Side-chain changes in a minibinder for a molybdopterin converting factor subunit

The target, the small subunit of molybdopterin converting factor from Nitrososphaerota, had this sequence: MKCHIDLLEMALTVNFYSSYLRRAAGGETIRLEESPRTVRELLDLLAAKLGKSFEELVYDPRQKTLKRAIVLLVNGHSIKMLKGLDTPLHPDDNVSIDTVEVIEVVGGG

The 90-residue starting binder was: MSVRNEMIRILLEMLEEARRGGSREEFQRTFNEFIKLLRAVLQGDDPDDITPDTLVQFVEYLQIIVDYYVNGEGAEAFERALEDLRRLAA

Backbone model:
Amino acid sequence: MKCHIDLLEMALTVNFYSSYLRRAAGGETIRLEESPRTVRELLDLLAAKLGKSFEELVYDPRQKTLKRAIVLLVNGHSIKMLKGLDTPLHPDDNVSIDTVEVIEVVGGG
Amino acid sequence: MSVRNEMIRILLEMLEEARRGGSREEFQRTFNEFIKLLRAVLQGDDPDDITPDTLVQFVEYLQIIVDYYVNGEGAEAFERALEDLRRLAA
Repeated sequence: MKCHIDLLEMALTVNFYSSYLRRAAGGETIRLEESPRTVRELLDLLAAKLGKSFEELVYDPRQKTLKRAIVLLVNGHSIKMLKGLDTPLHPDDNVSIDTVEVIEVVGGG
Repeated sequence: MSVRNEMIRILLEMLEEARRGGSREEFQRTFNEFIKLLRAVLQGDDPDDITPDTLVQFVEYLQIIVDYYVNGEGAEAFERALEDLRRLAA
């Protein structure tokens, strides 16, 4: 059933501030039709959608842990200043994931 | 002033705010200044003197400062970050 509720339907926006992750995701922003209720659920969804690139750079879905150089913001606020991975999310929230990707270079030498 | 030196200055400011228990609004404002510079670097404003490893280190300092500010956790890491940042600023 199609309806005009699309004007009232607000998709969660995820912005990536990482050149490598943006290339893997095909853009700067992902808009999600799902409605994850917490940051943890969001990260699990992103791992499923983006696969190994996201798991290697951002989030280990088996251990439920963020990688070391990740800044995750909900509406401009660090989740460390909120409820961490249990921070609640709403459909019109803006989430940003700022990551410094360090590709380990095996030194020839 | 280079972006590297400005990031160090902001991290030191944020660290001192965390140490004295500054207001949430004060801390958030300084945090936002750091994020603005971080994003400029991540989006291709390529500052002269920041390597990826250095940028990772600065983000790790940020996280240590935030952990200390919120919960008083990681006092040893916090003090080491202070020592490191002061050395880098000298």

The binder's second and third helices lay across a site that included the target's hydrophobic L73, M81 and V100, its aromatic Y17 and its charged R68, K80 and D98. All structures and binding effects described here, however plausible, were computed and not measured. Each variant was made from the best design so far, called the parent sequence, and mutations always refer to the binder.

1. In E60Q/Y69F, both mutations lay in helix 3, where E60 had formed a salt bridge with target R68 and Y69 had grazed target M81. Predicted affinity fell far below that of the parent sequence. Q60 hardly reached R68, while F69 remained marginal, and binder R39 lost its packing against target D98. Neutralizing the partner of R68 was the likelier cause.

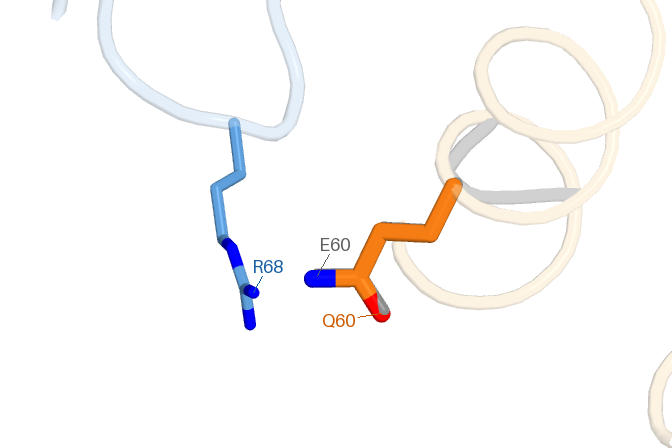
E60Q near target R68, with the old side chain gray, the new one orange and target residues blue. Only one of the repeated predictions is pictured each time, with dashes for its possible hydrogen bonds; some don't hold up in repeat predictions, and the text doesn't count them.

2. L55H/V70L altered two hydrophobic contacts of helix 3, L55 with target V100 and V70 with target M81. The pair seemed to diminish predicted affinity greatly, and the variant could not be placed reliably on the target. A polar histidine may have suited V100 poorly, or the longer leucine may have crowded M81.

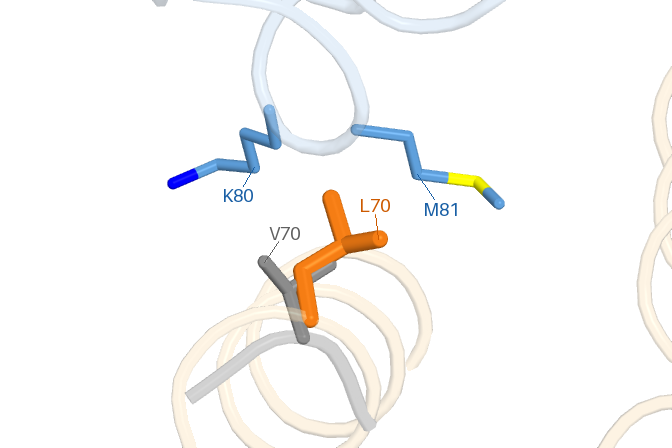
V70L beside target K80 and M81, with the variant laid onto the earlier design's pose.

3. R39K/V56A changed one residue in each contacting helix. R39 had lain against target Y17, hydrogen-bonded to S96 and formed a salt bridge with D98; V56 had touched target A69, V100 and V102. These mutations were expected to lower affinity. K39 kept only Y17 and A56 only V100, while binder V59 lost target A69. Thinner hydrophobic packing around position 56 may have contributed.

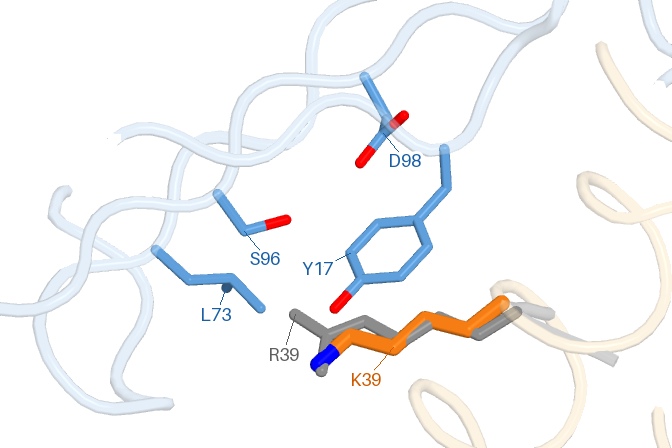
R39K among target Y17, L73, S96 and D98.

4. Q63E/V70Q replaced Q63, which had hydrogen-bonded to the backbone of target I70 and rested against K80, and V70, a neighbor of target M81. The variant was predicted to perform worse than the parent sequence. Both new residues kept their packing partners, but the backbone hydrogen bond disappeared. Glutamate lacks the amide donor of glutamine, a plausible explanation, although Q70 also put a polar group beside methionine.

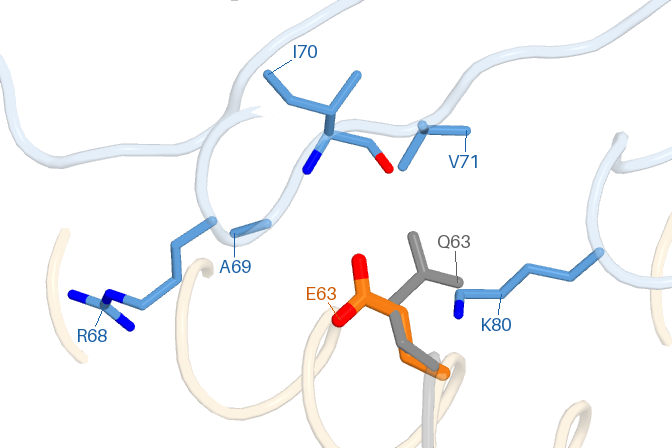
Q63E with target R68, A69, I70, V71 and K80.

5. L38F/L55A enlarged a helix 2 residue that had only brushed target V71, D98 and V100, and shortened a helix 3 residue that lay against V100. Predicted affinity improved, and this variant became the parent sequence. F38 now met D98 and V100, A55 still touched V100, and binder L42 gained contact with D98. The ring probably filled space that leucine had left, perhaps with room provided by the smaller alanine.

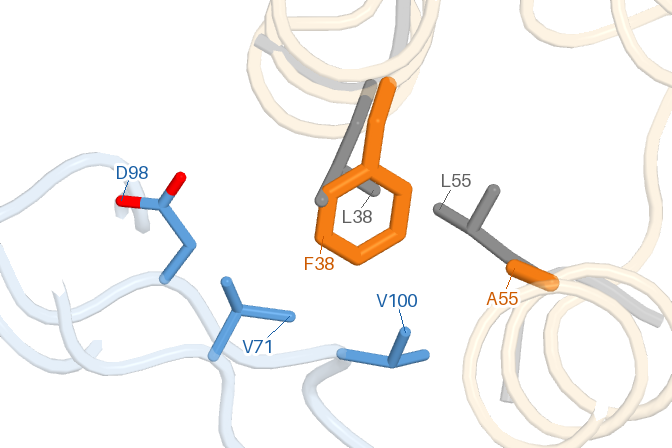
L38F and L55A beside target V71, D98 and V100.

6. Q43N/A55S changed Q43, by then only loosely associated with target Y17 and R22, and A55, next to target V100. The pair seemed to leave predicted affinity about intact, and the parent sequence was retained. N43 just reached R22, and S55 preserved the V100 contact. Position 43 apparently contributed little, and a small polar residue appeared acceptable at 55.

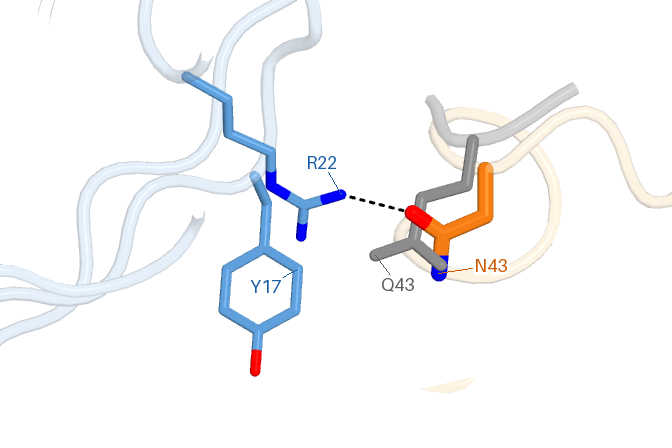
Q43N near target Y17 and R22.

7. F31Y/R39G/E60D involved three contact residues. F31 had rested on target L73 and S78, R39 had engaged target Y17, S96 and D98, and E60 had paired with target R68. The combination was expected to lower affinity sharply, and no dependable binding arrangement emerged. An added hydroxyl near L73, a flexible glycine within helix 2 and a shorter reach toward R68 were all possible causes.

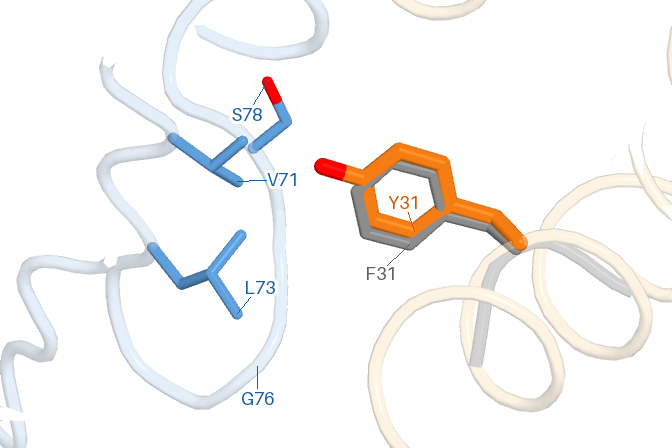
F31Y with target V71, L73, G76 and S78, the variant laid onto the earlier design's pose.

8. F31L/P52V replaced the ring lying over target L73 and S78, together with a helix 3 proline on the fringe of target V100 and V102. In the prediction, the variant performed far worse than the parent sequence, and its position on the target was uncertain. Leucine may have covered the L73 surface less fully than phenylalanine, although an effect of P52V could not be excluded.

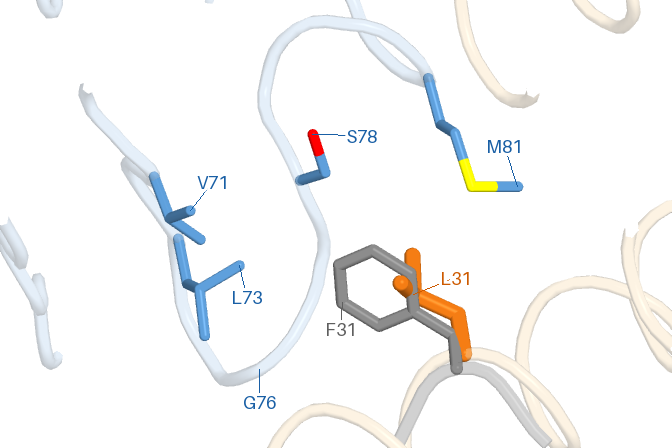
F31L among target V71, L73, G76, S78 and M81.

9. R39D/E60N changed the binder's side of two salt bridges, those with target D98 and R68. The predicted result was a steep decline from the parent sequence, with no well-defined complex. Aspartate would have brought a negative charge close to D98, inviting repulsion, while asparagine offered R68 no countercharge.

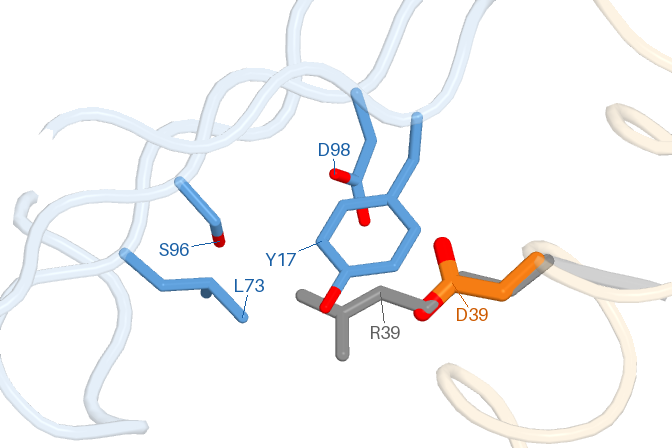
R39D with target Y17, L73, S96 and D98, the variant laid onto the earlier design's pose.

10. R39H/Y61L again replaced the arginine contacting target Y17, S96 and D98, along with a helix 3 tyrosine that had no consistent target contact. The pair seemed to enhance predicted affinity and was carried into the parent sequence. H39 kept Y17 but gave up the hydrogen bond and salt bridge, L61 made no lasting contact, and binder V56 lost target A69. The contacts did not explain the gain. They did suggest that the arginine's polar bonds were dispensable, casting more suspicion on V56A in variant 3.

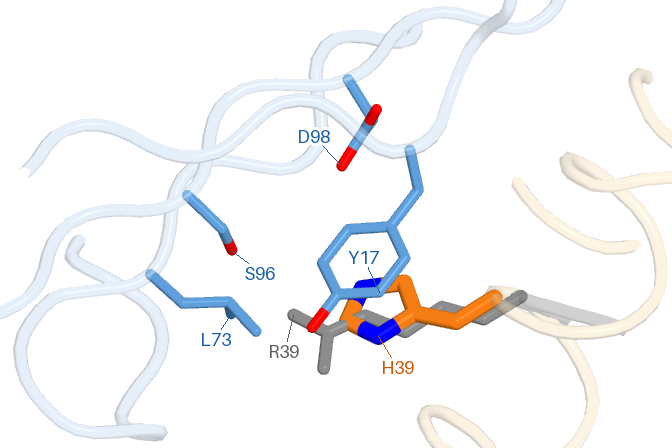
R39H among target Y17, L73, S96 and D98.

11. F31Y/F38S/H39F altered three rings of helix 2: F31 against target L73 and S78, F38 now against target V71 and V100, and H39 against target Y17. These mutations were expected to lower affinity severely, and the binder found no reliable placement. Serine probably left a hollow over the two valines, but F31Y had also featured in the decline of variant 7, and H39F was never tested alone.

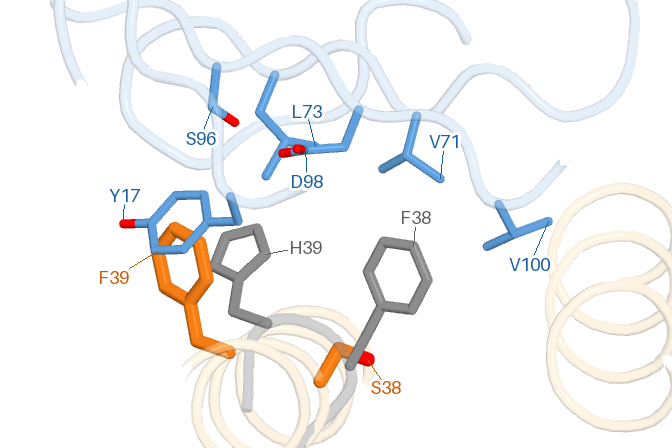
H39F and F38S with target Y17, V71, L73, S96, D98 and V100, the variant laid onto the earlier design's pose.

12. P52N/V56E changed P52, which now skimmed target I103 and E104, and V56, which lay against target V100. The variant was predicted to perform far worse than the parent sequence, and the modelled complex was unreliable. V56E was the stronger suspect, because burying a carboxylate against valine costs hydration and supplies no polar partner.

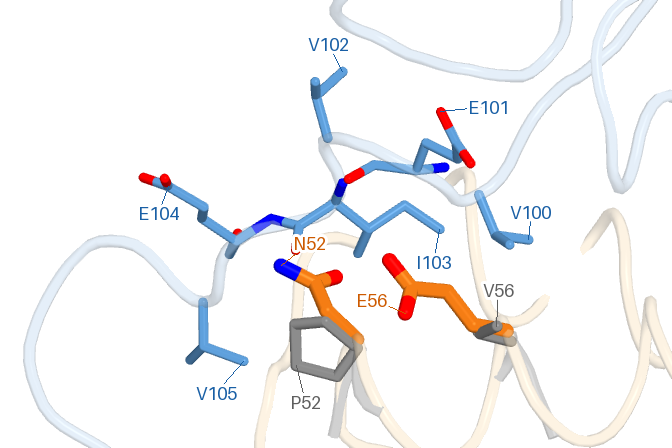
V56E and P52N along target V100 through V105, with the variant laid onto the earlier design's pose.

13. I35L/D67L replaced I35, which touched target L73 from helix 2, and D67, the helix 3 salt-bridge partner of target K80. Predicted affinity dropped far below that of the parent sequence, and the binding geometry was left in doubt. L67 could not balance the lysine's charge, and the different branching of L35 may also have disturbed the fit against L73.

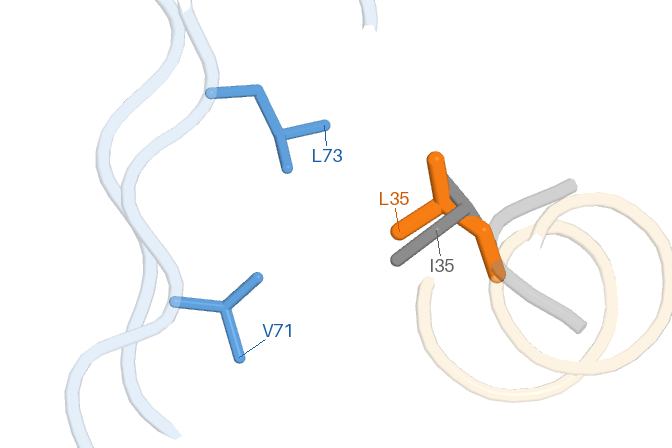
I35L beside target V71 and L73.

14. F27Y/P52D/Y69Q changed F27, which rested against target M81, and two peripheral residues, P52 near target I103 and E104 and Y69 near M81. The set seemed to diminish predicted affinity greatly, leaving no trustworthy model of the complex. Two mutations made the surroundings of M81 more polar and the third could have placed an acid near E104; either effect might have been responsible.

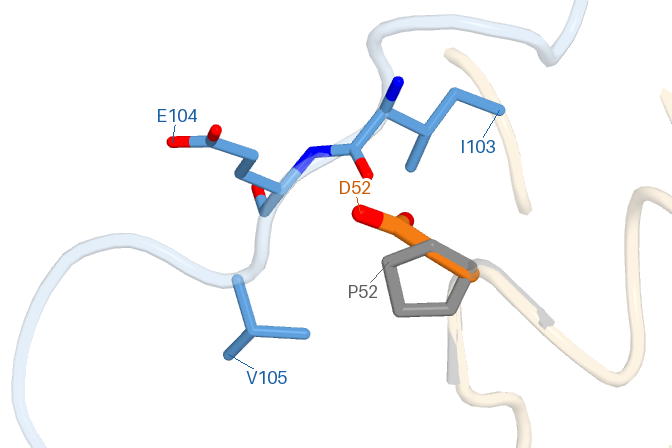
P52D near target I103, E104 and V105, with the variant laid onto the earlier design's pose.

15. A55L/D67N restored the original leucine beside target V100 and neutralized the aspartate paired with target K80. The mutations were expected to lower affinity markedly. L55 still touched V100, but N67 made no sustained contact, and binder R24 lost its hydrogen bond to the backbone of target M81. Together with variant 13, this pointed to the K80 salt bridge, although leucine may also have fitted poorly once F38 was present.

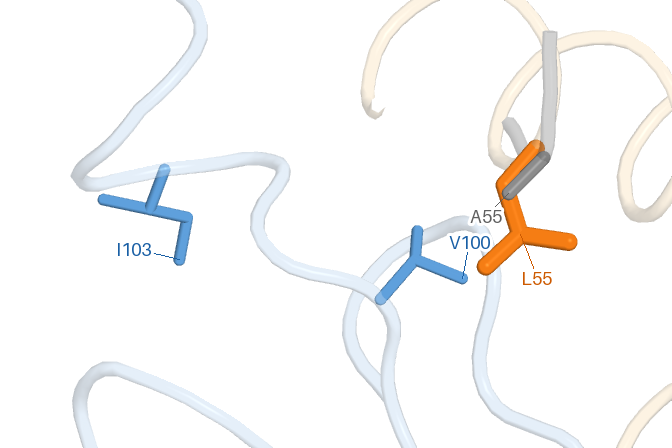
A55L beside target V100 and I103.

16. A40G/P52N/V66I changed A40, which had no persistent target contact, P52, at the edge of target I103 and E104, and V66, which lay against target K80 and M81. The variant was predicted to perform better than the parent sequence and replaced it. G40 still made no regular contact, N52 grazed V100 and V102, and I66 retained only K80, so the contacts offered no clear explanation. The presence of P52N here strengthened the case against V56E in variant 12.

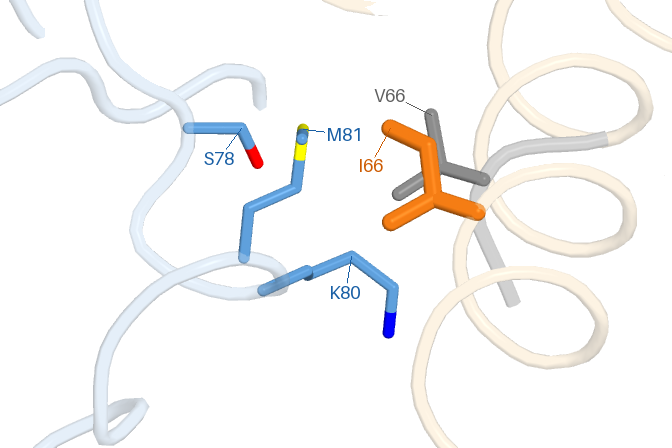
V66I with target S78, K80 and M81.

Variant 16, carrying L38F/R39H/A40G/P52N/L55A/Y61L/V66I, was the best design overall. It was predicted to bind far better than the starting binder, through a confidently modelled interface. Its sequence was: MSVRNEMIRILLEMLEEARRGGSREEFQRTFNEFIKLFHGVLQGDDPDDITNDTAVQFVELLQIIIDYYVNGEGAEAFERALEDLRRLAA

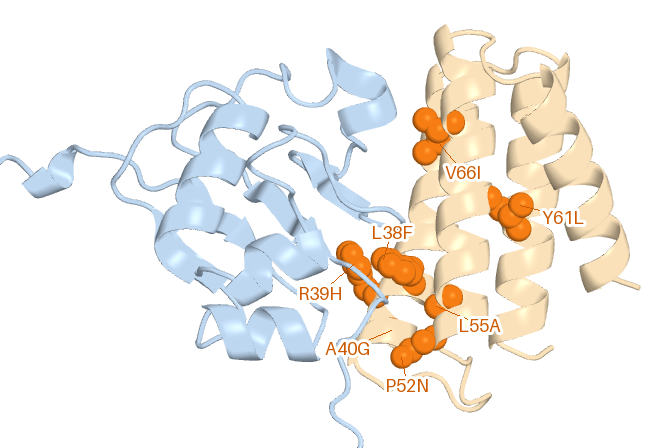
The final complex, with the target pale blue, the binder pale orange and side chains that differ from the start as orange spheres.

Because mutations always came in groups, the preference at any one position remained an inference. The predictions favored hydrophobic cover for the target's nonpolar surface: binder F31 and I35 over L73, F38 over V71 and V100, L42 and V56 against V100, V59 against A69 and V71, and F27, Y69 and V70 around M81. Alongside F38, they favored a small residue at binder position 55, and they accepted histidine at 39 against target Y17 without a salt bridge to D98.

The favored polar contacts were binder E60 with target R68, D67 with K80, and Q63 with the backbone of I70. Binder R24 and Q28 also supplied hydrogen bonds, to target M81 and to G76 and H77 respectively, but were never varied. The predictions disfavored variants that replaced either acid or F31, shrank F38 or V56, put a negative charge facing target V100 or D98, or added polar groups around M81.